The surface covered by the binder lies on a chemotaxis phosphatase CheX-like domain-containing protein from Thermodesulfobacteriota. It takes in the start of the chain, the end of a helix with its following loop, and a set of largely hydrophobic strand residues bordered by lysines. The binder is a nanobody, numbered sequentially rather than by an antibody scheme. All structures and outcomes here are computed predictions and may not match real binding.

Target sequence: MQASSISDYIKKAVEEVIGTYLAKTPVLKDTKVKRENTELKDISVIIGLASEKLEGVFIVSYDKRIIFDFMKNVLGENVEEINKDVIDAGGELTNQICGVFRREFEKTGITLQASTPSIVTGKDHKIEIPSKIPRMVFLYQIDGNKDLMIEFGLVKK

Starting nanobody: EVQLVESGGGLVQPGRSLTLSCAASGFTDNYYEMGWYRQAPGKQRELVAAILGSLIDYADSVKGRFTISRDNAKNSIYLQMNSLRPEDTALYYCAIADIVRAISSGSQEPDYWGQGTQVTVSS

Predicted structure:
């Protein structure tokens, strides 16, 4: 059954990108189907997904230290607070994860187009998706204490 | 209304070949995984092979002997069964899983089943 391959595509995307830019191995801690509010982390990035007959969402929510580490490793910049550069870096890191995921997802025969990222920050921020798309949720940890949460959902138009 | 029609079953001697076919109708897109399952007498139904786009999965017991293929224009799948053995004797079912429902529910269970076609491998 190829439906379980979504978890493999998520795993490939997270491991490849985090390995490339952070030289770390993310560890999957939990997988569930989101039916109610889940606490988001410090920085959340939303990418809309679409095909001719499908619409969906790809969300990555980060412990801010993950983005700080990304900026240090890739740009040589040390940051200690969320600013415009951190927000831009979060968007770019998420584009990379989503890009790998979409490449793997094409194995199903379905090509998903991605929107530009939307980024949300702020203490206790929340995201409400107007279509209430059910989502698979994957909780990863980096360095044992830095959460990276991925949400993916699709519906037929 | 989704309909699955299997064909190609029969009685064959060990070592011979059969090709099973399954024609699906009632779909407007290709967002479905299609597969073959089998149930031998006294056994639980098991996956034999499944196909979705370029992704193919086989049960270990049939790898190297069976080949699944799909014709998207005809919305059909085929199972080429070579080097048949008595333990391949079973009722073979075509099945379909909606990818979108599988994602939203987290379930790997097929949504639609055919009536089955009997394959009997015996001298």
């Amino acid at each position: 059954m190829q439906a379980s391959s979504i978890s493999d595509y998520i795993k490939k995307a997270v491991e490849e990108v985090i390995g490339t830019y952070l030289a770390k191995t993310p560890v999957l801690k939990d997988t569930k189907v989101k039916r109610e509010n889940t606490e988001l982390k410090d920085i959340s990035v939303i990418i809309g997904l679409a095909s001719e007959k499908l619409e969906g969402v790809f969300i990555v929510s980060y412990d801010k230290r993950i983005i700080f580490d990304f900026m240090k490793n890739v740009l040589g910049e040390n940051v200690e607070e969320i600013n415009k550069d951190v927000i831009d870096a979060g968007g770019e890191l998420t584009n990379q994860i989503c890009g790998v995921f979409r490449r793997e997802f094409e194995k199903t025969g379905i090509t998903l187009q991605a929107s530009t990222p939307s980024i949300v920050t702020g203490k206790d921020h929340k995201i409400e998706i107007p279509s209430k798309i059910p989502r698979m949720v994957f909780l990863y940890q980096i360095d044992g204490n830095k959460d990276l949460m991925i949400e993916f959902g699709l519906v037929k138009k | 209304e989704v309909q699955l029609v299997e064909s190609g079953g029969g009685l064959v001697q060990p070592g011979r070949s059969l090709t099973l076919s399954c024609a699906a109708s009632g779909f407007t897109d290709n967002y479905y995984e299609m597969g073959w399952y089998r149930q031998a007498p006294g056994k639980q139904r098991e996956l034999v092979a499944a196909i979705l786009g370029s992704l193919i999965d086989y049960a270990d017991s049939v790898k190297g002997r069976f080949t699944i293929s799909r014709d998207n224009a005809k919305n059909s799948i085929y199972l080429q069964m070579n080097s048949l053995r008595p333990e391949d004797t079973a009722l073979y079912y075509c099945a379909i899983a909606d990818i979108v429902r599988a994602i939203s529910s987290g379930s790997q269970e097929p949504d639609y089943w055919g009536q089955g076609t009997q394959v009997t491998v015996s001298s």

Each candidate is compared with the reference, the best design up to that point, which is initially the starting nanobody.

The first candidate, I103L/E109Y, alters CDR3, where Ile103 rests against target Ile6, Met136 and Phe152, and Glu109 has no lasting partner. Predicted affinity is lower, and no binding mode is assigned with confidence. Leucine may fit the hydrophobic patch less well than the β-branched isoleucine, although the tyrosine could also be responsible.

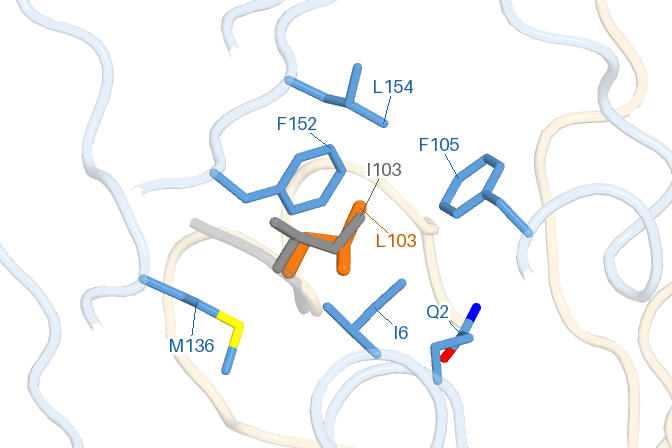
I103L, with the old side chain in gray, the new in orange, and target residues including Ile6, Met136 and Phe152 in blue. Each close-up shows one of several predicted models, with close polar atoms joined by dashes; the description keeps to bonds found in a majority of the models.

In CDR2, L55F replaces a leucine that lies against target Lys107 and Thr108. The candidate underperforms in silico and cannot be placed reliably. A rigid aromatic ring is perhaps too bulky beside the end of this helix.

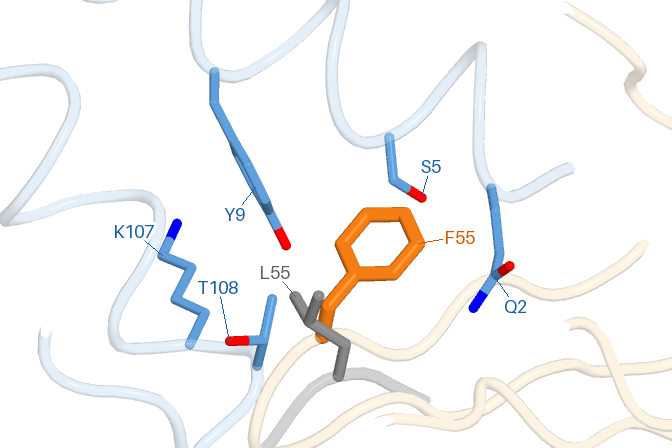
L55F beside target Tyr9, Lys107 and Thr108.

L55T/I99P changes the same leucine together with CDR3 Ile99, which contacts target Ile110. The pair is predicted to destabilize the complex, leaving its geometry uncertain. Proline restricts the backbone and could distort CDR3, but its effect cannot be separated from that of the threonine.

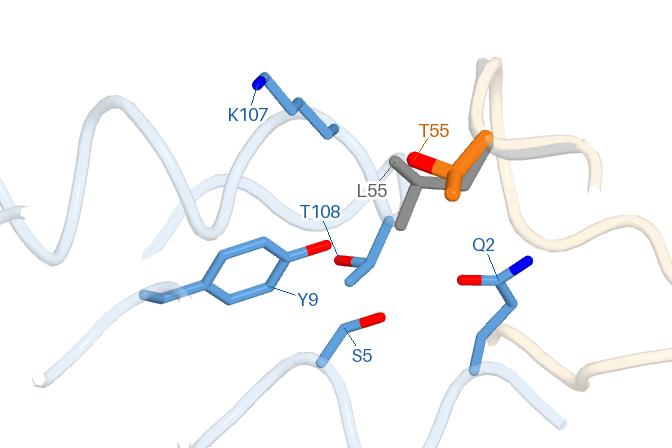
L55T, laid onto the reference pose, near target Tyr9, Lys107 and Thr108.

Asp98 of CDR3 forms a salt bridge with target Lys156, and D98N converts its carboxylate to an amide. This candidate is expected to be a weaker binder. No dependable pose emerges, but since asparagine is nearly the same size as aspartate, the lost charge is the likely cause.

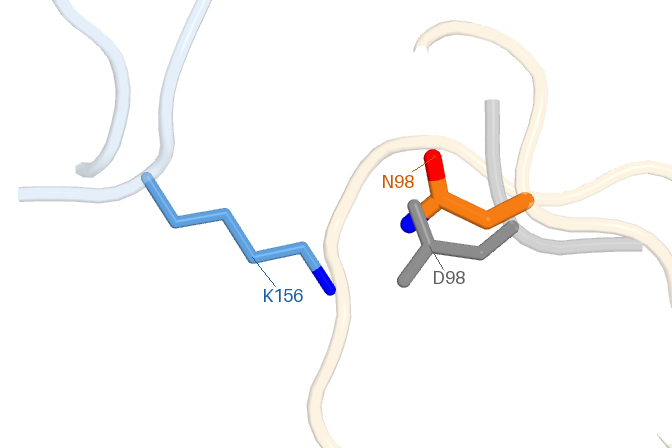
D98N, superimposed on the reference pose, with target Lys156.

A50M/I103M introduces methionine at CDR2 Ala50, which has no consistent contact, and at Ile103, over target Ile6, Met136 and Phe152. The modelled interface deteriorates, and the new contacts are unresolved. A flexible chain may fill the patch less snugly than isoleucine, or the added bulk at position 50 may interfere.

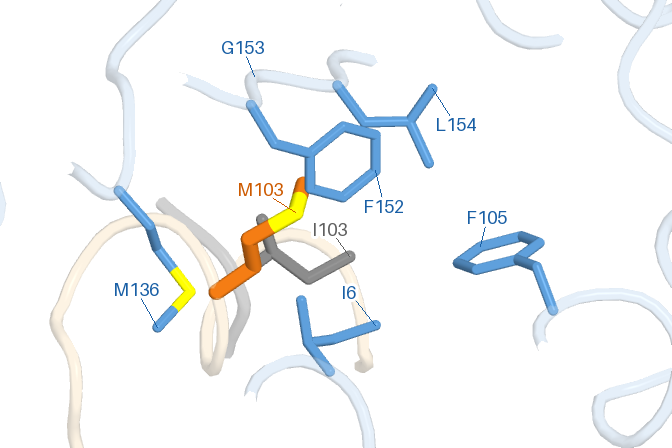
I103M among target Ile6, Phe105, Met136 and Phe152.

I103D, on its own, exchanges the isoleucine on that patch for a short acidic residue. Predicted affinity falls, with no trustworthy pose. Burying a carboxylate among nonpolar side chains strips it of water without offering a partner, which suggests that this position needs hydrophobic character.

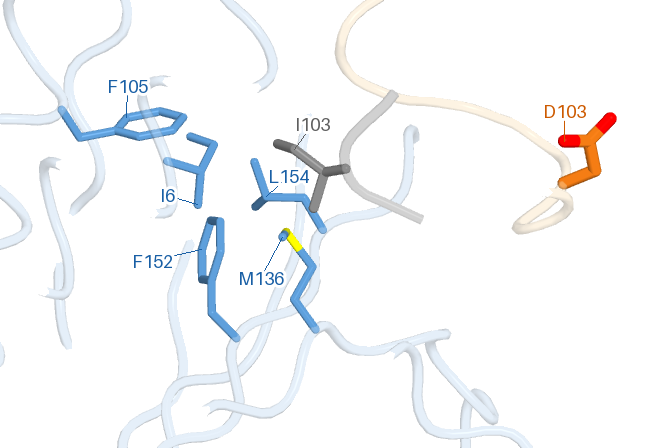
I103D, laid onto the reference pose, facing target Ile6, Met136 and Phe152.

L55N puts a polar amide in place of the leucine that meets target Lys107 and Thr108. The candidate outperforms the reference in silico, and the mutation is carried forward. Asn55 only grazes target Tyr9 and Lys107, so its contacts do not explain the gain. A partly exposed site may suit a compact amide better than leucine or phenylalanine; threonine, seen only alongside proline, offers no clean test.

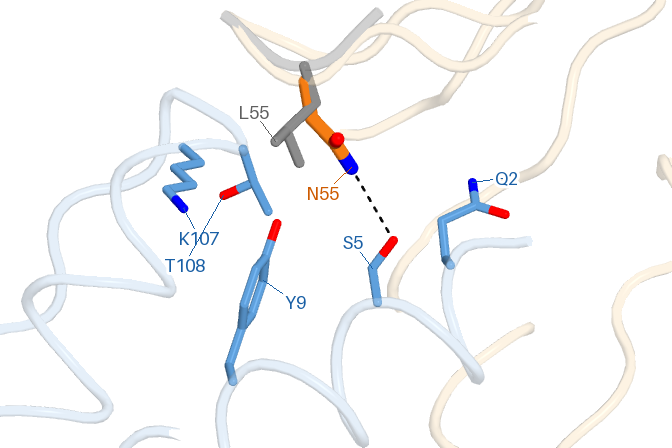
L55N with target Tyr9, Lys107 and Thr108.

In CDR1, Y31K removes a ring that lies across target Lys53, Leu54 and Ile110. Predicted affinity is much lower, and the nanobody has no well-defined placement. Lysine probably gives up the broad packing surface while bringing positive charge close to target Lys53 and Lys156.

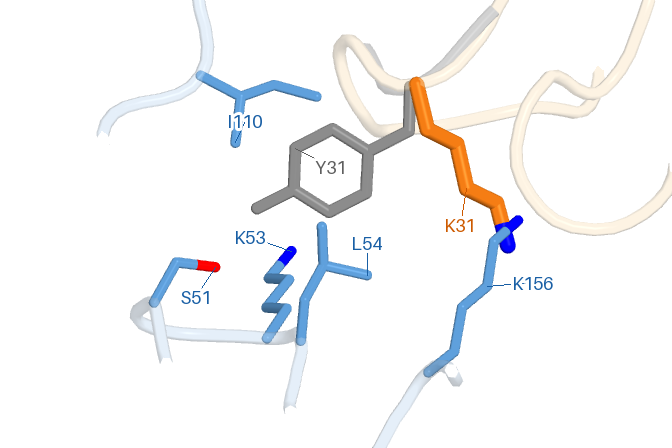
Y31K, superimposed on the reference pose, near target Lys53, Leu54, Ile110 and Lys156.

I99N/S104Y affects Ile99, which now lightly brushes target Gln2 and Ile110, and Ser104, which sits against target Pro134. The modelled interface deteriorates sharply, and neither new side chain can be located with confidence. Lost hydrophobicity at position 99 and crowding at 104 are both plausible causes.

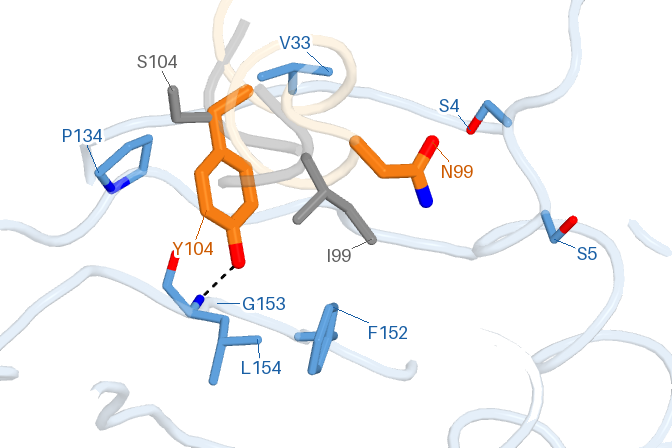
I99N/S104Y with target Ser4, Val33, Pro134 and Leu154.

Y31F/I103F places phenylalanine at Tyr31, next to target Lys53, Leu54 and Ile110, and at Ile103, next to target Ile6, Met136 and Phe152. A far weaker binder is expected, with no reliable bound arrangement. The ring may be too large for the space that isoleucine fills, though a role for the tyrosine hydroxyl cannot be excluded.

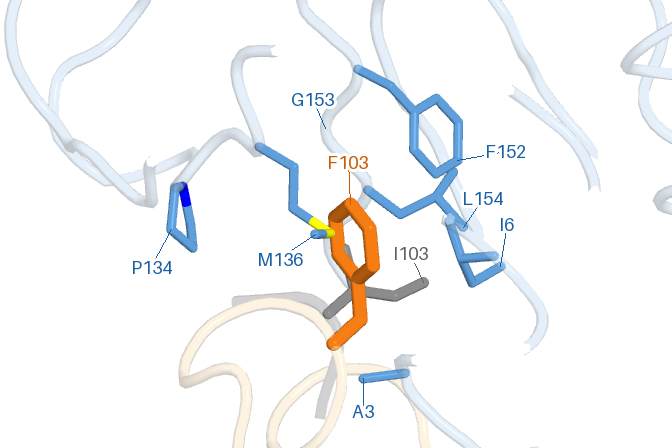
I103F among target Ile6, Met136, Phe152 and Leu154.

S54Y/D98W replaces Ser54, whose backbone and side chain hydrogen bond to the backbone of target Lys107, and Asp98, the partner of target Lys156. Together they are predicted to destabilize the complex greatly, and the pose is indeterminate. Each exchanges a small polar group for a large ring, so either could disrupt a closely spaced polar interaction.

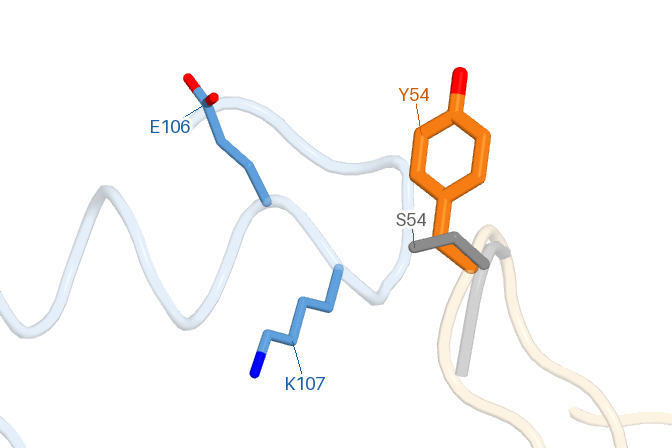
S54Y beside target Glu106 and Lys107.

L52F enlarges the CDR2 residue that leans on target Thr108. This candidate underperforms by a wide margin in silico. Without a credible pose the reason is uncertain, but there may be too little room for a ring between CDR2 and the target.

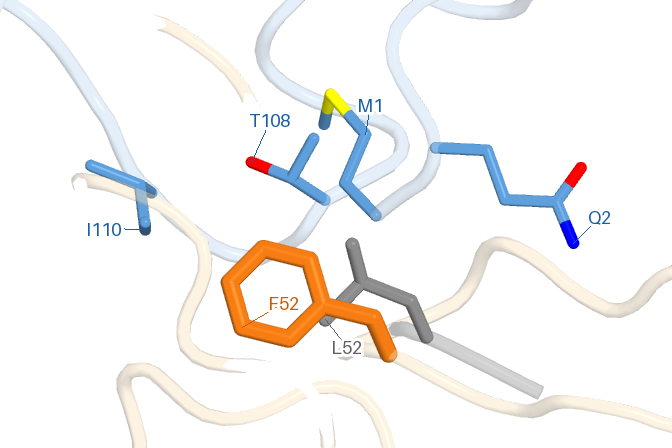
L52F near target Met1, Gln2, Thr108 and Ile110.

D57Y changes a CDR2 aspartate that touches target Met1 in the reference. Predicted affinity is higher, and L55N/D57Y becomes the reference. Tyr57 lies against target Gln2 and Ala3, while framework Tyr37 gains contact with target Met1. The ring probably offers the target's N-terminal segment a broader surface to settle on than a carboxylate does.

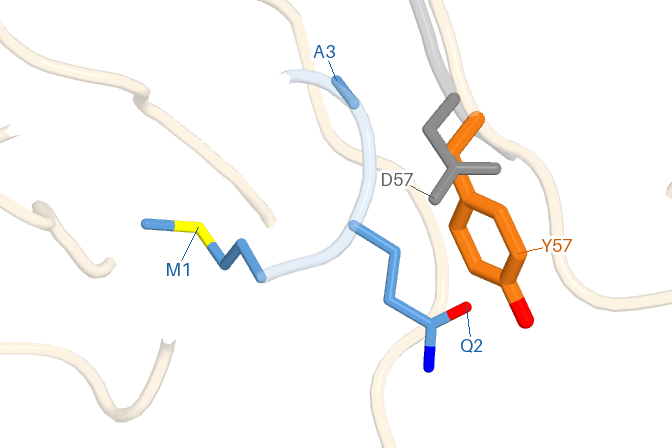
D57Y with target Met1, Gln2 and Ala3.

Binder Ala50 now also contacts target Met1, and A50W swaps its methyl group for an indole-bearing side chain. The modelled interface deteriorates. Trp50 still meets Met1, as Tyr57 now does, and binder Ala102 reaches target Gln2. However, Met1 loses its packing with binder Glu33 and Tyr37 and its backbone hydrogen bond with binder Gln108. The indole appears to displace the target's terminus from a more favorable seat.

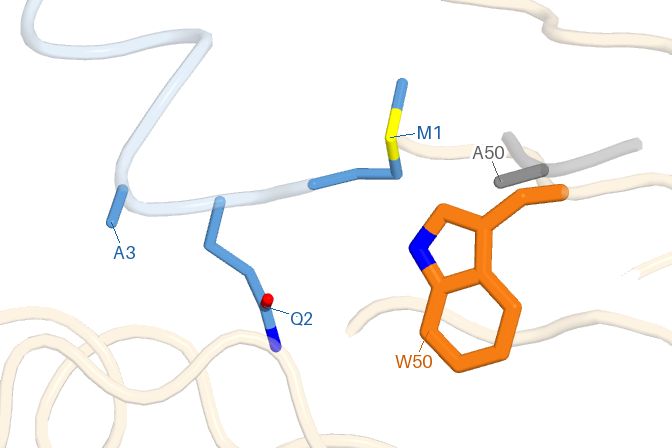
A50W beside target Met1, Gln2 and Ala3.

E33L/S54W combines changes in CDR1 and CDR2. Glu33 packs against target Met1 and Ala3 and hydrogen bonds to Ser4 and the backbone of Gln2 and Ala3, while binder Ser54 bonds to the backbone of target Lys107. Predicted affinity drops steeply, and no convincing complex is obtained. A leucine side chain cannot accept the glutamate's hydrogen bonds, and tryptophan may crowd the helix end, but their shares are unknown.

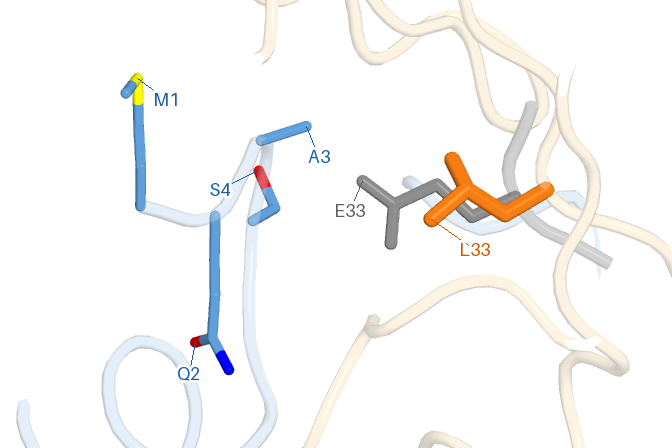
E33L with target Met1 through Ser4.

S105Y substitutes a CDR3 serine that makes only glancing contact with target Val33. The candidate is expected to bind much more weakly, and its orientation is unresolved. So slight a contact does not account for the loss; the loop may need a small residue here for its shape or for clearance.

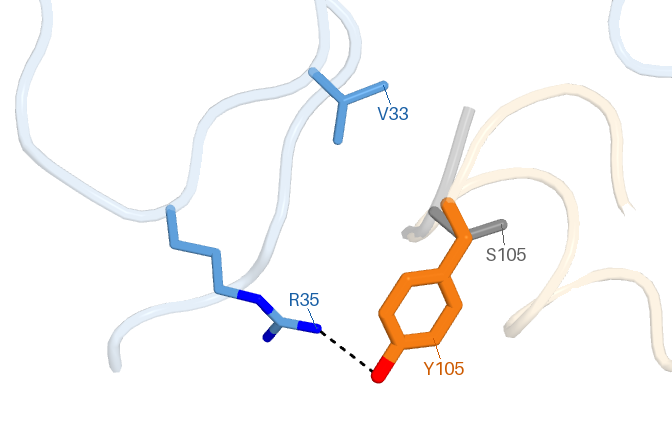
S105Y near target Val33 and Arg35.

L52A/A97L shortens Leu52, which rests on target Thr108, and lengthens CDR3 Ala97, which just reaches target Met1. The pair is predicted to stabilize the complex, and both mutations join the reference. Ala52 now contacts target Ala3, and Leu97 packs against target Met1. Binder Tyr37 gains a hydrogen bond to the Met1 backbone and Ile103 extends to target Phe105, although binder Gln108 loses its packing with Met1. Redistributing bulk may seat the terminus more closely, but neither mutation can be credited alone.

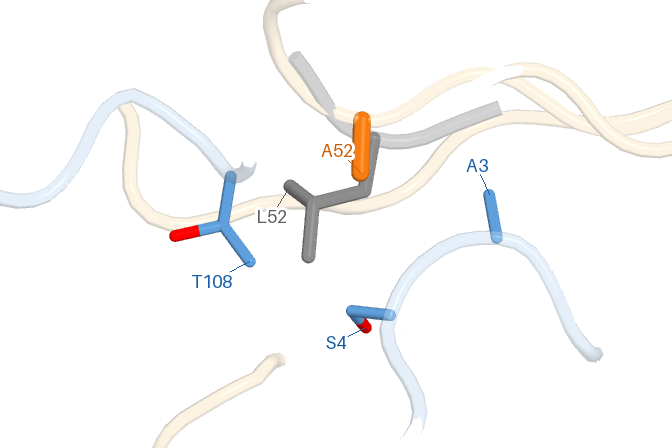
L52A with target Ala3, Ser4 and Thr108.

E33Q neutralizes Glu33, which touches target Met1 and Ala3 and hydrogen bonds to the backbone of Gln2, Ala3 and Ser4 and to the Ser4 side chain. The candidate underperforms in silico. Gln33 bonds only to target Gln2, and target Met1 loses its hydrogen bond with binder Tyr37 and its packing with Leu47 and Ala50. A carboxylate accepts hydrogen bonds through both oxygens, so it probably organizes this stretch of backbone in a way an amide cannot.

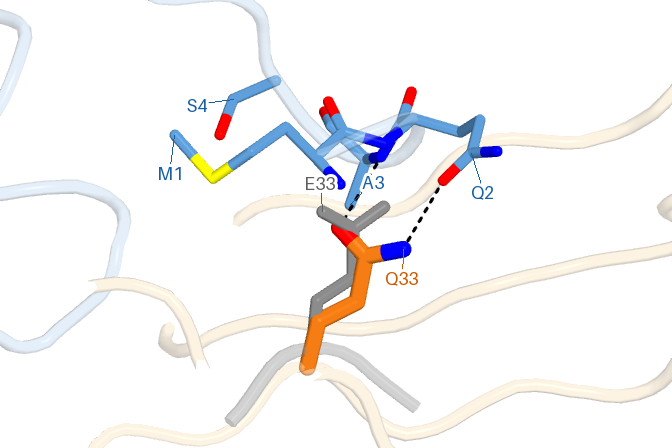
E33Q beside target Met1 through Ser4.

The best design overall is L52A/L55N/D57Y/A97L. It far outperforms the starting nanobody in silico, and its interface is predicted with moderate confidence.

Final nanobody: EVQLVESGGGLVQPGRSLTLSCAASGFTDNYYEMGWYRQAPGKQRELVAAIAGSNIYYADSVKGRFTISRDNAKNSIYLQMNSLRPEDTALYYCAILDIVRAISSGSQEPDYWGQGTQVTVSS

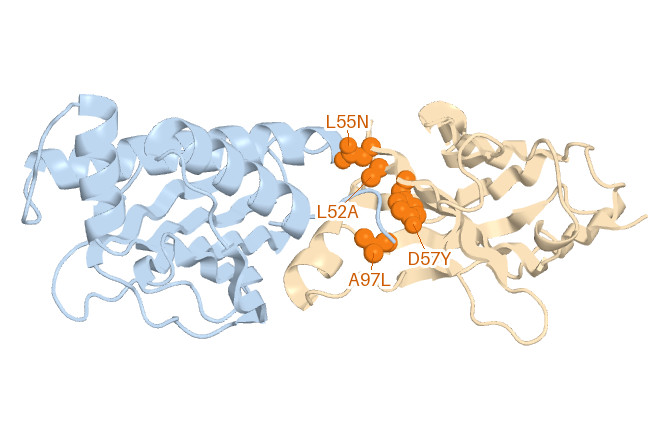
The final complex, with the target in pale blue, the binder in pale orange and the side chains of L52A/L55N/D57Y/A97L as orange spheres.

The predictions favor a binder that cradles the target's N-terminus while covering the neighbouring helix end and hydrophobic patch. At the terminus, they favor a carboxylate at binder position 33 to gather backbone hydrogen bonds, tyrosine at 57 against target Gln2 and Ala3, and a lining of binder Tyr37, Leu47, Ala50, Leu97 and Pro110 around target Met1. Near the helix end, compact CDR2 residues are preferred: Ala52, favored together with Leu97; Ser54, bonded to the backbone of target Lys107; and Asn55, which in the final model hydrogen bonds to target Tyr9 and the Ala3 backbone.

Over the strands, the preferred features are isoleucine at binder position 103, tyrosine at 31 and an acid at 98, which joins Asp29 in pairing with target Lys156. The predictions argue against neutralizing positions 33 or 98, placing lysine at 31 or aspartate at 103, and adding aromatic bulk at 50, 52, 55 or 105.